The starting nanobody covers a patch of the ABM domain-containing protein from Chloroflexota where greasy and charged residues sit side by side. Val73, Val77, Ile79, Tyr81, Pro82 and Phe91 offer apolar or aromatic surface. Gln74, Glu75 and Ser78 offer polar partners, and Lys5, Glu64 and Arg68 add charge. Ile18 and Asp14 lie near the edge. The binder reaches this patch mainly through its second and third loops (CDR2 and CDR3), with help from the framework. Everything here is computed: a model supplies the structures and judges how well each interface should bind, and nothing has been measured, so real binding remains unknown.

Residues are numbered sequentially along each chain, not by an antibody scheme. Each round applies its replacements to the running best, which at first is the starting design.

Target sequence: MPIYKTARFQVREDAIEIAKVAIETFVATVKAKEPKTLYYTSWQERDGPSRFLHHFAFEDEVAEQFHRETEWVQEFVSILYPTLVSDGVEFIDYIAVATTQR

Starting nanobody: QVQLVESGGGLVQAGGSLRLSCTASGYTLSDLGLAWYRQAPGKERELVAAISILGTTAYADSVKGRFTISRDNTKNTVSLQMDSLKPEDTAVYYCNAFRFDLRTYTLEQFWGQGTQVTVSS

The predicted pose of the binder on its target:
């Protein structure tokens, strides 16, 4: 059963570019090394450029556990955390309702 | 229990240098993100510098080009070299080590007690 999640966070204004570079590197690594991560998308809010939404999905719980235990996730977190304005990252789980994706 | 101990603070004249050091006991820093924060009287704590597990650094704009963060995993330390010090750098400086526990989605953090840096004109 696929697992769908979002992660929402706000970056300090003086660290937005550092965060974006780290996100780009991280997403490229997930694409290359996590075939059972179905997708991982990062969006930056257009009208609030310090705010980000990551939307991602795993094939199953085993895939999610693999993702969570990788060294590249820990490296990404070690870059991202100091860039945040406050209180870390909000994670929310979702149940799929409908999609236009085939 | 993990203990982070800062050293190297003190009084220095503007334009001078100090090197802060932070050593951990009861825990190995090599798998942690590391940072220095500071807090001046009446102000909120702010990030000064951070260094990732693989050595990527980030600096507050106010200290770029003057401060250098480094880590030495064999000595279990993180350091902050502070050059060209200014009176506005006066603050208590805190060592921070952290890891995000992705099993529980919680941030595990360790803080030192702080070391005072005072820059006089």
């Amino acid at each position: 059963m696929p697992i769908y999640k979002t992660a929402r966070f706000q970056v300090r204004e003086d660290a937005i570019e550092i965060a974006k570079v780290a996100i780009e590197t991280f997403v490229a690594t997930v694409k290359a090394k996590e075939p059972k991560t179905l997708y991982y998308t990062s969006w930056q809010e257009r009208d609030g450029p310090s705010r980000f939404l990551h939307h991602f999905a795993f094939e199953d719980e085993v895939a999610e556990q693999f993702h969570r235990e990788t060294e590249w996730v820990q490296e990404f977190v070690s870059i991202l955390y100091p860039t945040l304005v406050s209180d870390g990252v909000e994670f929310i789980d979702y149940i799929a309702v409908a999609t236009t994706q085939r | 229990q993990v203990q982070l101990v800062e050293s190297g603070g003190g009084l220095v004249q503007a334009g001078g240098s100090l090197r802060l050091s932070c050593t951990a006991s009861g825990y190995t820093l090599s798998d942690l993100g590391l940072a220095w924060y500071r807090q001046a009287p009446g102000k909120e704590r702010e990030l000064v510098a951070a260094i990732s597990i693989l050595g990527t650094t980030a600096y507050a704009d106010s200290v770029k080009g003057r401060f250098t963060i480094s880590r030495d995993n064999t000595k279990n330390t993180v350091s902050l070299q502070m050059d060209s010090l200014k009176p506005e750098d006066t603050a208590v400086y805190y060592c921070n080590a952290f890891r995000f526990d992705l099993r529980t989605y919680t941030l595990e953090q360790f803080w030192g007690q702080g070391t005072q840096v005072t820059v006089s004109s």

## Round 1: Ala50Val/Ser52Ile/Thr56His

These three CDR2 replacements, tried together, are predicted to impair binding severely, and the starting design remains the running best. In it, Ala50 rests against the target's Pro82, Ser52 hydrogen-bonds to Glu75 and touches Ser78 and Ile79, and Thr56 sits on Ile79. The model settles on no dependable arrangement for the triple variant, so its new contacts cannot be read. One likely problem is that isoleucine cannot replace serine's hydrogen bond to Glu75, but the three effects are not separable.

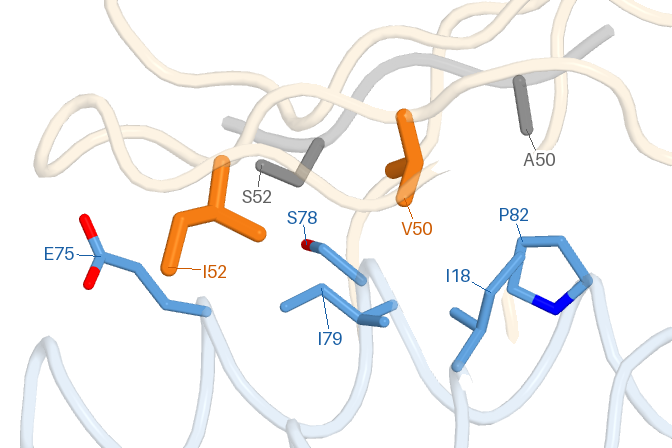
Close-up of Ser52Ile and Ala50Val near target residues Ile18, Glu75, Ser78, Ile79 and Pro82, with the old side chains gray, the new ones orange and the target's residues blue. Dashes in these pictures mark polar contacts in a single prediction; some don't hold up in repeat predictions, and the text doesn't count them.

## Round 2: Leu107Val

Computed binding stays about level with this single CDR3 replacement, and the running best does not change. Leu107 lies against the target's Tyr81, and so does Val107. Elsewhere, the binder's Thr56 picks up a hydrogen bond to Glu75. Both side chains are aliphatic, which probably explains why the swap is tolerated.

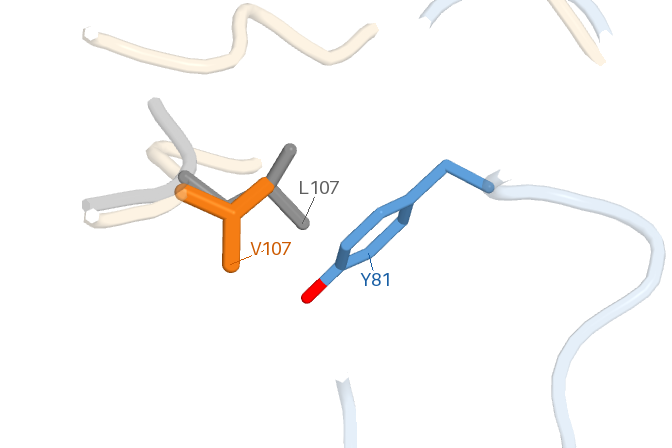
Close-up of Leu107Val beside the target's Tyr81.

## Round 3: Gly33Phe/Ser52Asn/Tyr105Gly

Predicted binding is far weaker with this trio, which touches all three loops, and it is not carried forward. Gly33 in CDR1 only grazes Ser78. Ser52 holds its hydrogen bond to Glu75, while Tyr105 in CDR3 hydrogen-bonds to Lys5 and Glu64 and packs against Lys5, Arg68 and Phe91. The variant's pose is too uncertain to interpret. Glycine has no side chain with which to replace Tyr105's contacts, a plausible part of the loss, though no single replacement can be blamed.

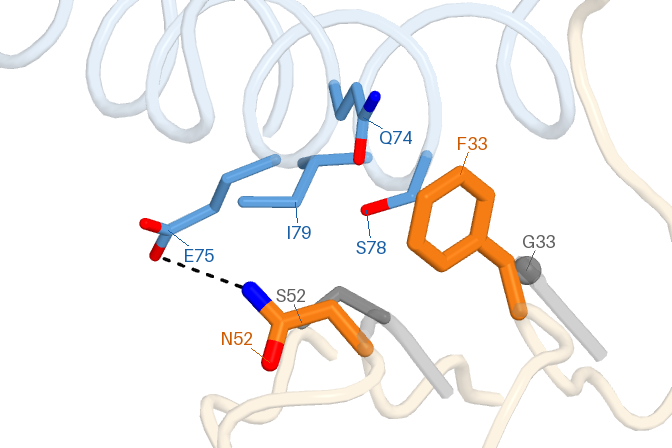
Close-up of Ser52Asn and Gly33Phe near the target's Gln74, Glu75, Ser78 and Ile79.

## Round 4: Phe98Val

On its own, this CDR3 replacement is predicted to weaken binding, so the starting design still leads. Phe98 packs against the target's Ser78, Tyr81 and Pro82; Val98 keeps no lasting contact with any of them. The binder's Asp61 also moves away from the like-charged Asp14, which evidently does not compensate. Valine is probably too small to fill the space the phenylalanine occupied.

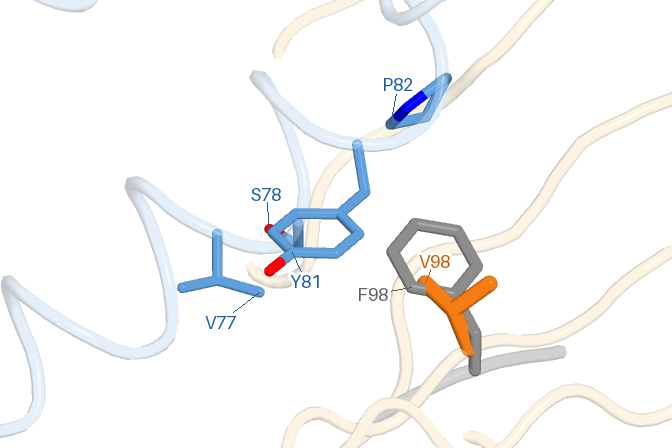
Close-up of Phe98Val near the target's Val77, Ser78, Tyr81 and Pro82.

## Round 5: Ile53Thr/Leu54Arg/Ala58Gly

With these three CDR2 replacements, computed binding goes down sharply, and none is kept. Ile53 packs on Gln74 and Ser78, and its backbone hydrogen-bonds to Glu75 and Ser78. Leu54 also reaches Glu75, through both its backbone and its side chain, and Ala58 sits on Ile18. The model gives no trustworthy placement for the replacements, so the contacts cannot show which one does the damage.

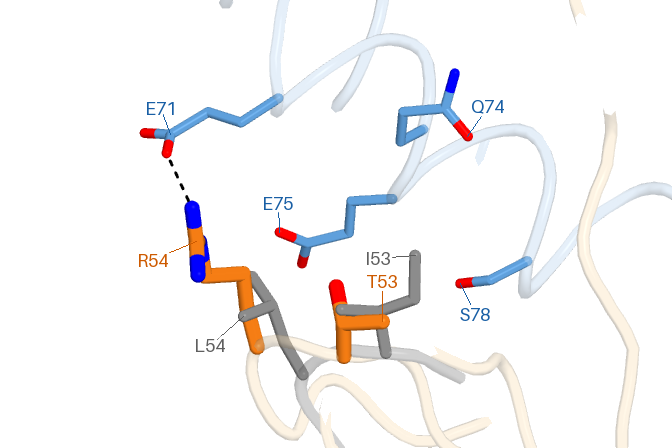
Close-up of Ile53Thr and Leu54Arg near the target's Glu71, Gln74, Glu75 and Ser78.

## Round 6: Ile53Pro

This single CDR2 replacement is predicted to improve binding, and Pro53 joins the running best. Locally, contact shrinks: Ile53's packing and backbone hydrogen bonds give way to a light touch on Glu75 and Ser78. Ser52 also leaves Ser78, and Thr56 leaves Ile79. In return, framework residues Ala35 and Tyr37 pack against Pro82, Tyr37's side chain hydrogen-bonds to the backbone of Pro82, and Asp61 no longer crowds Asp14. The gain may therefore come from a small resettling of the binder rather than from proline's own contacts.

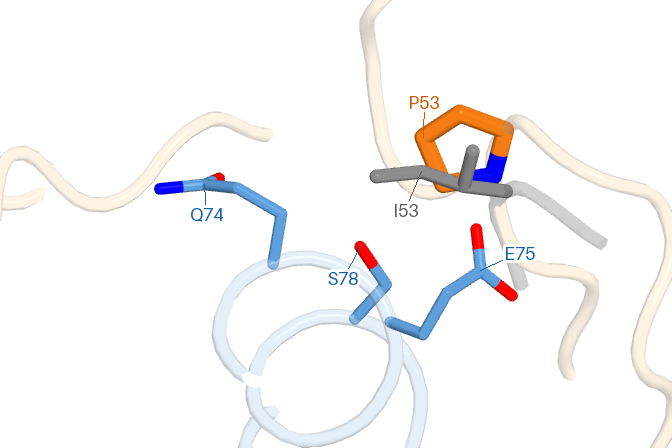
Close-up of Ile53Pro near the target's Gln74, Glu75 and Ser78.

## Round 7: Phe100Glu

The variant is predicted to bind worse, and Phe100 stays. In the running best, this CDR3 residue packs against Val77, Tyr81 and Phe91. Glu100 trades that for a hydrogen bond to Tyr81, while Leu107 also moves onto Tyr81. A charged side chain is likely a poor match for such an apolar, aromatic pocket, even with one hydrogen bond gained.

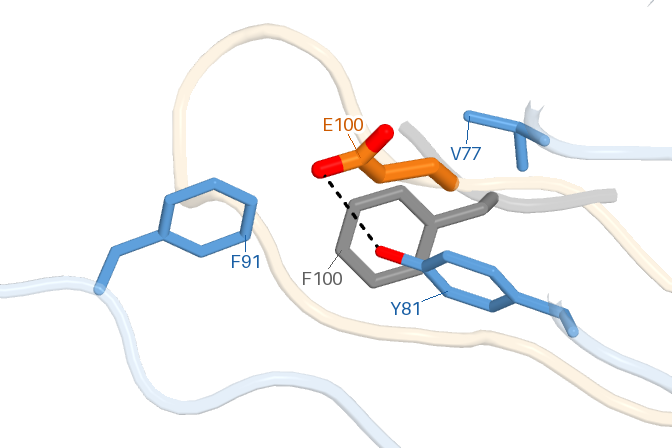
Close-up of Phe100Glu near the target's Val77, Tyr81 and Phe91.

## Round 8: Ala50Asp/Ser52Ile/Leu102Phe

Predicted binding is much weaker for this combination, and the running best keeps all three original residues. There, Ala50 packs on Pro82, Ser52 hydrogen-bonds to Glu75 and packs on it, and Leu102 in CDR3 covers Arg68 and Val73. No reliable pose emerges for the variant. Isoleucine again lacks the polar group that Ser52 offers Glu75, which may contribute, but the replacements cannot be judged separately.

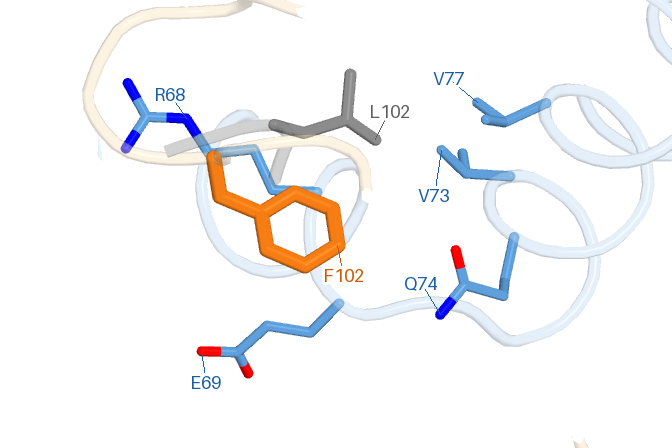
Close-up of Leu102Phe near the target's Arg68, Glu69, Val73, Gln74 and Val77.

## Round 9: Ser52Thr

Here computed binding is essentially unchanged, and Ser52 is retained. Thr52 preserves the hydrogen bond to Glu75 and the packing on it, and adds contact with Ser78 and Ile79. Keeping the hydroxyl group probably explains the tolerance; the extra packing brings no predicted benefit.

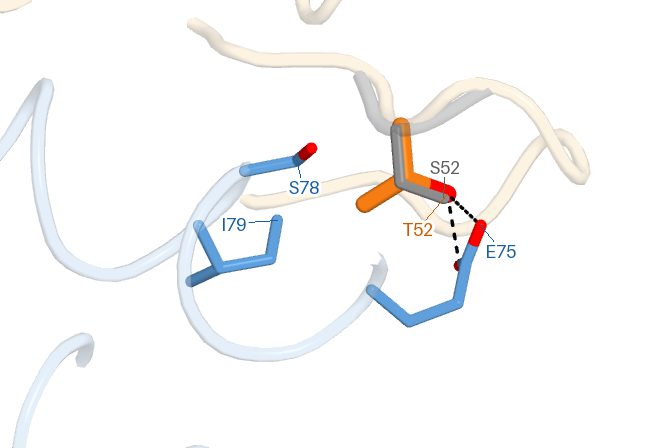
Close-up of Ser52Thr near the target's Glu75, Ser78 and Ile79.

## Round 10: Phe98Val/Phe100Gln/Leu102Asn

This CDR3 trio is predicted to impair binding and is set aside. Phe98 packs on Ser78, Tyr81 and Pro82, but Val98 keeps only Tyr81. Phe100 covers Val77, Tyr81 and Phe91, but Gln100 keeps only Val77. Leu102's packing on Arg68 and Val73 becomes a backbone hydrogen bond from Asn102 to Arg68. Elsewhere, Gly33 gains a backbone hydrogen bond to Ser78, Tyr105 exchanges a hydrogen bond to Lys5 for one to Glu64, and Leu107 and Gln109 lose Asp87. The shared loss of apolar packing is a reasonable explanation, without singling out one position.

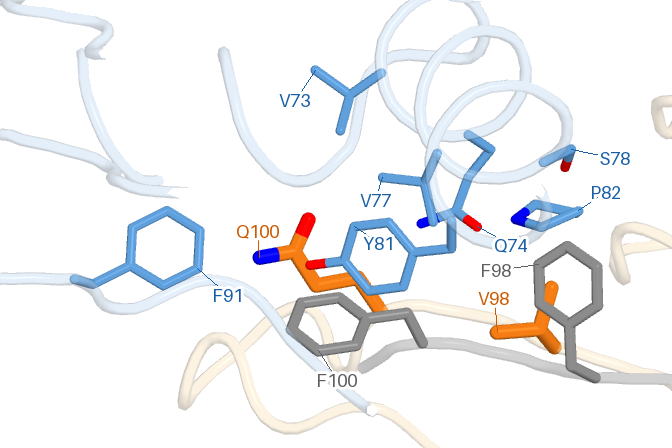
Close-up of Phe100Gln and Phe98Val near the target's Val73, Gln74, Val77, Ser78, Tyr81, Pro82 and Phe91.

## Round 11: Ser52Gly/Pro53Thr/Leu102Ile

Computed binding goes down heavily, leaving the running best as it was. Gly52 merely skims Glu75, Ser78 and Ile79, without Ser52's hydrogen bond to Glu75. Thr53, by contrast, makes more contacts than Pro53: it packs on Gln74, hydrogen-bonds to Glu75, and forms backbone hydrogen bonds to Glu75 and Ser78. Ile102 holds Arg68 but drops Val73. Thr56 gains contacts with Glu75 and Ile79, while Ala58 loses Ile79 and Gln109 loses Asp87. With gains and losses this mixed, the contacts do not account for so large a drop.

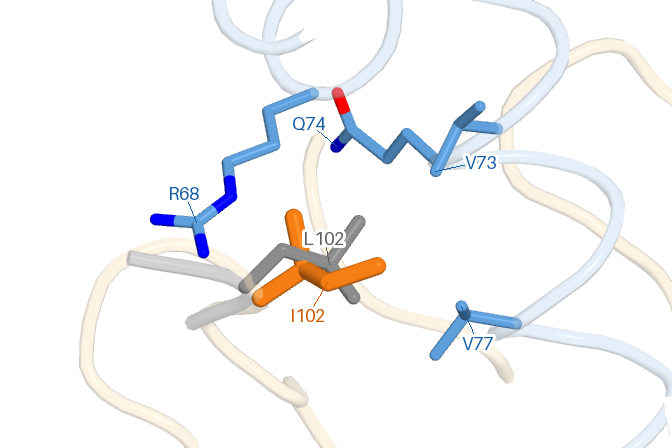
Close-up of Leu102Ile near the target's Arg68, Val73, Gln74 and Val77.

## Round 12: Leu102Gly/Tyr105Trp/Leu107Val

Together, these CDR3 replacements are predicted to strengthen binding, and all three enter the running best. Tyr105 had a hydrogen bond to Lys5 and packing on Phe91. Trp105 packs across Arg68, Val73, Val77 and Phe91 and hydrogen-bonds to Tyr81. Gly102 gives up Leu102's packing and just brushes Gln65, Arg68 and Glu69, while residue 107 shifts from Asp87 to Tyr81. Asp31 gains a backbone hydrogen bond to Gln74, Pro53 packs on Gln74, and Phe98 shifts from Pro82 towards Val77. Ala35 leaves Pro82, and Phe100 leaves Tyr81. Tryptophan's broad aromatic surface is a likely contributor, but it is not tested alone.

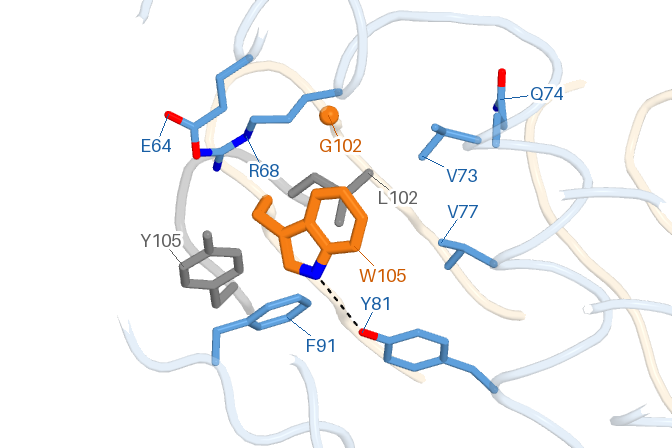
Close-up of Tyr105Trp and Leu102Gly near the target's Glu64, Arg68, Val73, Gln74, Val77, Tyr81 and Phe91.

## Round 13: Leu54Asp/Phe100Asn/Gly102His

Predicted binding is far weaker, and the trio is dropped. Asp54 keeps Leu54's backbone hydrogen bond and packing at Glu75, but brings a like charge close to it. Phe100 had packed on Val73, Gln74 and Val77; Asn100 retains Val77 and gains a side-chain hydrogen bond to the backbone of Arg68 and a backbone one to Gln74. His102 packs on Glu69. Other changes are mixed: Asp31 loses its backbone hydrogen bond to Gln74, and Phe98 trades Tyr81 for Pro82. Repulsion at Glu75 may contribute, though its share is unknown.

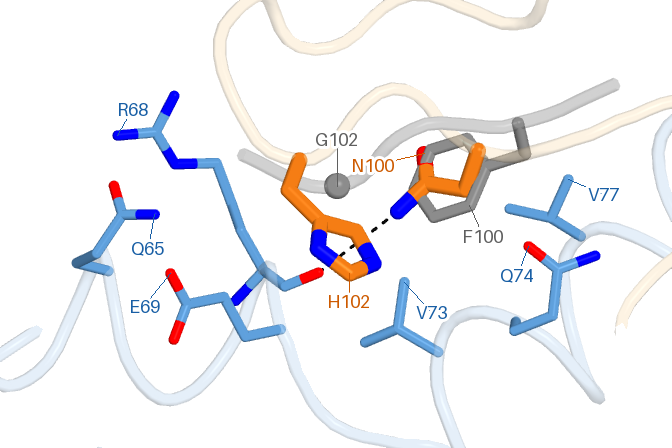
Close-up of Phe100Asn and Gly102His near the target's Gln65, Arg68, Glu69, Val73, Gln74 and Val77.

## Round 14: Leu29Phe/Phe98Leu/Arg99Tyr

The combination is predicted to bind better, and all three replacements are carried forward. Residues 29, in CDR1, and 99, in CDR3, have no lasting contact with the target before or after. Phe98 had touched Val77, Ser78 and Tyr81; Leu98 keeps only Tyr81. Ala50 also leaves Pro82, Ala58 leaves Ile79, and Arg103 loses a backbone hydrogen bond to Gln65. Fewer contacts accompany a better prediction, so the contacts do not explain the gain.

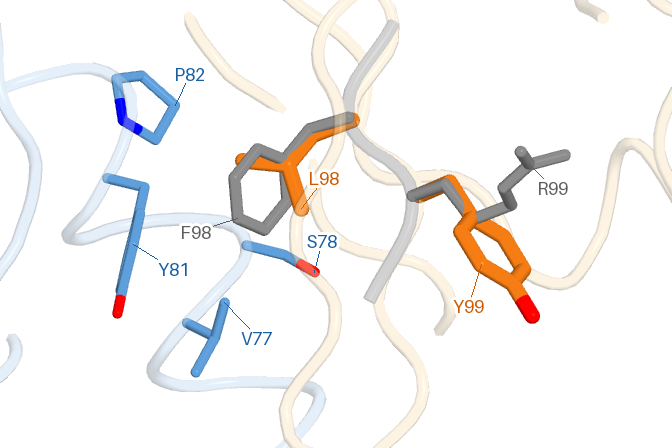
Close-up of Phe98Leu and Arg99Tyr near the target's Val77, Ser78, Tyr81 and Pro82.

## Round 15: Gly33Ser/Leu54Phe/Thr56Val

This set is predicted to weaken binding greatly, and the running best stands. Ser33 gains packing on Ser78 and a hydrogen bond to its backbone. Phe54 spreads over Glu71, Gln74 and Glu75 but loses Leu54's backbone hydrogen bond to Glu75. Val56 packs on Glu75 where Thr56 had hydrogen-bonded to it. Ser52 also leaves Ile79, and Pro53 leaves Gln74. Lost polar contact with Glu75 is a possible cause, shared between at least two positions.

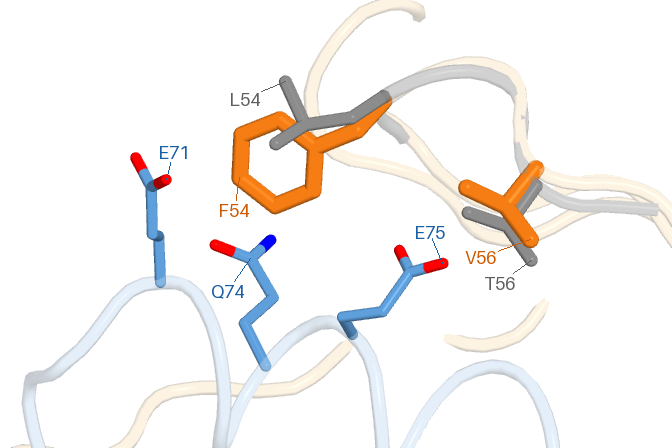
Close-up of Leu54Phe and Thr56Val near the target's Glu71, Gln74 and Glu75.

## Round 16: Ala50Leu/Ser52Phe/Trp105Tyr

Computed binding falls a long way, and none of the three is adopted. In the running best, Ala50 grazes Ile79, Ser52 hydrogen-bonds to Glu75, and Trp105 covers Arg68, Val73, Val77 and Phe91 while hydrogen-bonding to Tyr81. The variant has no pose firm enough to compare. Phenylalanine cannot supply Ser52's hydrogen bond, one probable weakness among three simultaneous changes.

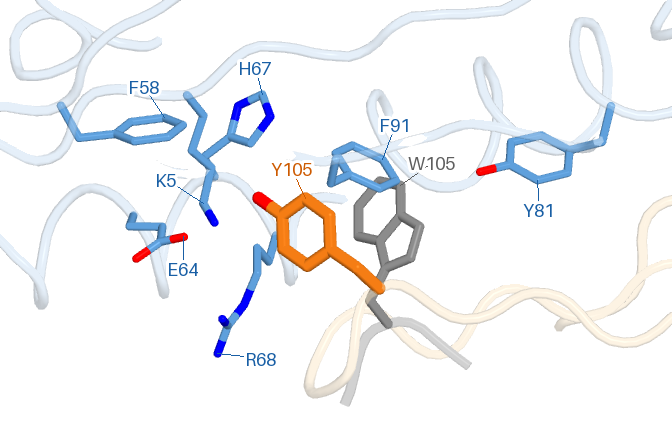
Close-up of Trp105Tyr near the target's Lys5, Phe58, Glu64, His67, Arg68, Tyr81 and Phe91.

## Round 17: Ser52Ile/Ala58Val/Gly102Tyr

The trio is predicted to bind much worse, so the running best is unchanged. Ile52 still packs on Glu75 and Ile79 but loses the hydrogen bond to Glu75. Val58 only skims Ile18, where Ala58 had packed. Tyr102 gains packing on Arg68 and Glu69 and a backbone hydrogen bond to Arg68. At the framework edge, Arg45 loses its backbone hydrogen bond to Arg12, and Leu47 leaves Pro82 and Thr83. The missing bond at Glu75 may matter, but the changes are not separated.

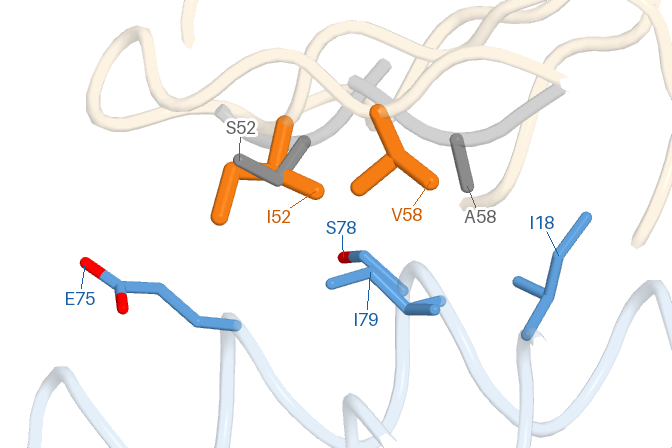
Close-up of Ser52Ile and Ala58Val near the target's Ile18, Glu75, Ser78 and Ile79.

## Round 18: Pro53Asp/Thr56His/Tyr59Trp

Predicted binding is again far weaker, and the replacements are left out. Asp53 keeps Pro53's packing on Gln74 and adds a hydrogen bond to it. His56 keeps Thr56's hydrogen bond to Glu75 and adds packing, while Trp59 grazes Ile18 just as Tyr59 does. The one recorded loss is Leu54's backbone hydrogen bond to Glu75, which hardly seems enough to explain the size of the fall.

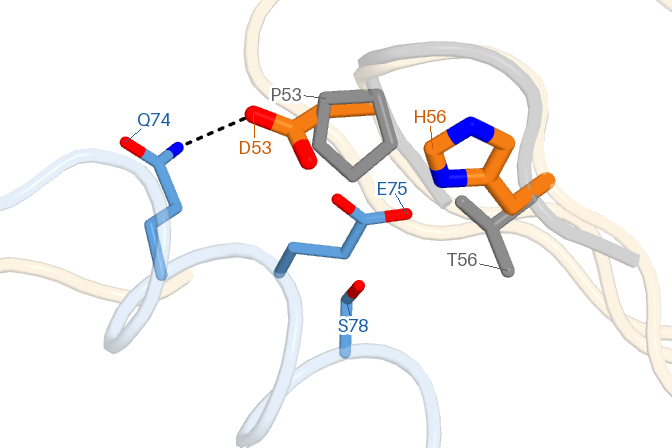
Close-up of Pro53Asp and Thr56His near the target's Gln74, Glu75 and Ser78.

## Round 19: Leu54Pro

This lone replacement is predicted to impair binding, and Leu54 stays. Leu54 packs on Glu75 and hydrogen-bonds to it through its backbone; Pro54 scarcely meets it. Thr56 gains packing on Glu75, but Ser52 loses its hydrogen bond there, and Asp31 loses its backbone hydrogen bond to Gln74. Proline's restricted backbone probably suits this position poorly.

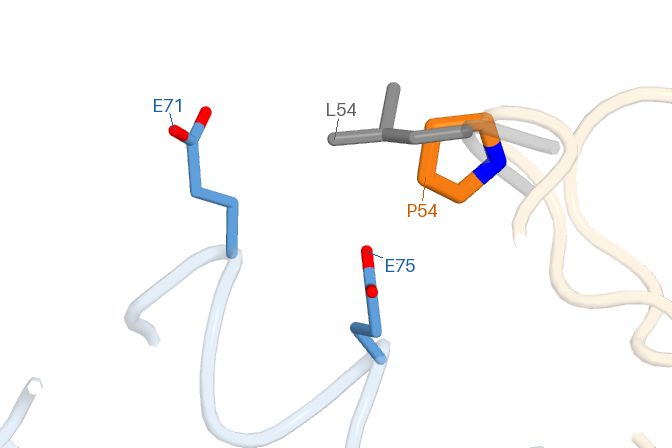
Close-up of Leu54Pro near the target's Glu71 and Glu75.

## The resulting design

The overall best is the design from round 14, predicted to bind far better than the start. It carries Leu29Phe, Ile53Pro, Phe98Leu, Arg99Tyr, Leu102Gly, Tyr105Trp and Leu107Val.

Final nanobody: QVQLVESGGGLVQAGGSLRLSCTASGYTFSDLGLAWYRQAPGKERELVAAISPLGTTAYADSVKGRFTISRDNTKNTVSLQMDSLKPEDTAVYYCNALYFDGRTWTVEQFWGQGTQVTVSS

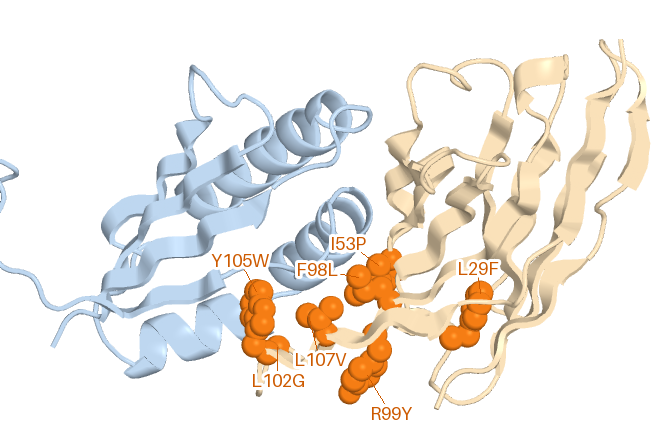
The whole final complex, with the target pale blue, the binder pale orange and the side chains that differ from the start shown as orange spheres.

## What this target wants from a binder

The predictions favor a CDR2 that meets Glu75 with small, polar side chains and a well-placed backbone. Position 52 wants a hydroxyl: serine and threonine score alike, while every set containing isoleucine, asparagine, glycine or phenylalanine there does badly. Leu54 is best kept, since proline alone weakens predicted binding and arginine, aspartate and phenylalanine appear only in losing sets. Proline is favored at 53, next door, on the evidence of a single replacement. Thr56, Ala50 and Ala58 also look worth keeping, though their alternatives were tried only in company.

In CDR3, the predictions favor apolar and aromatic side chains over Val73, Val77, Tyr81 and Phe91. Phe100 should not become glutamate, and the glutamine and asparagine sets also lose. Trp105 makes the broadest contact, but its benefit is not isolated from Gly102 and Val107. At 98, valine alone is unfavorable in the starting design, while leucine arrives within a winning set. Position 107 accepts leucine or valine.

The main things to avoid are losing the polar contacts at Glu75, placing negative charge beside it, and putting charge into the apolar pocket. Adding contacts is no guarantee: several richer-looking interfaces are predicted to be worse, and round 14 improves with fewer.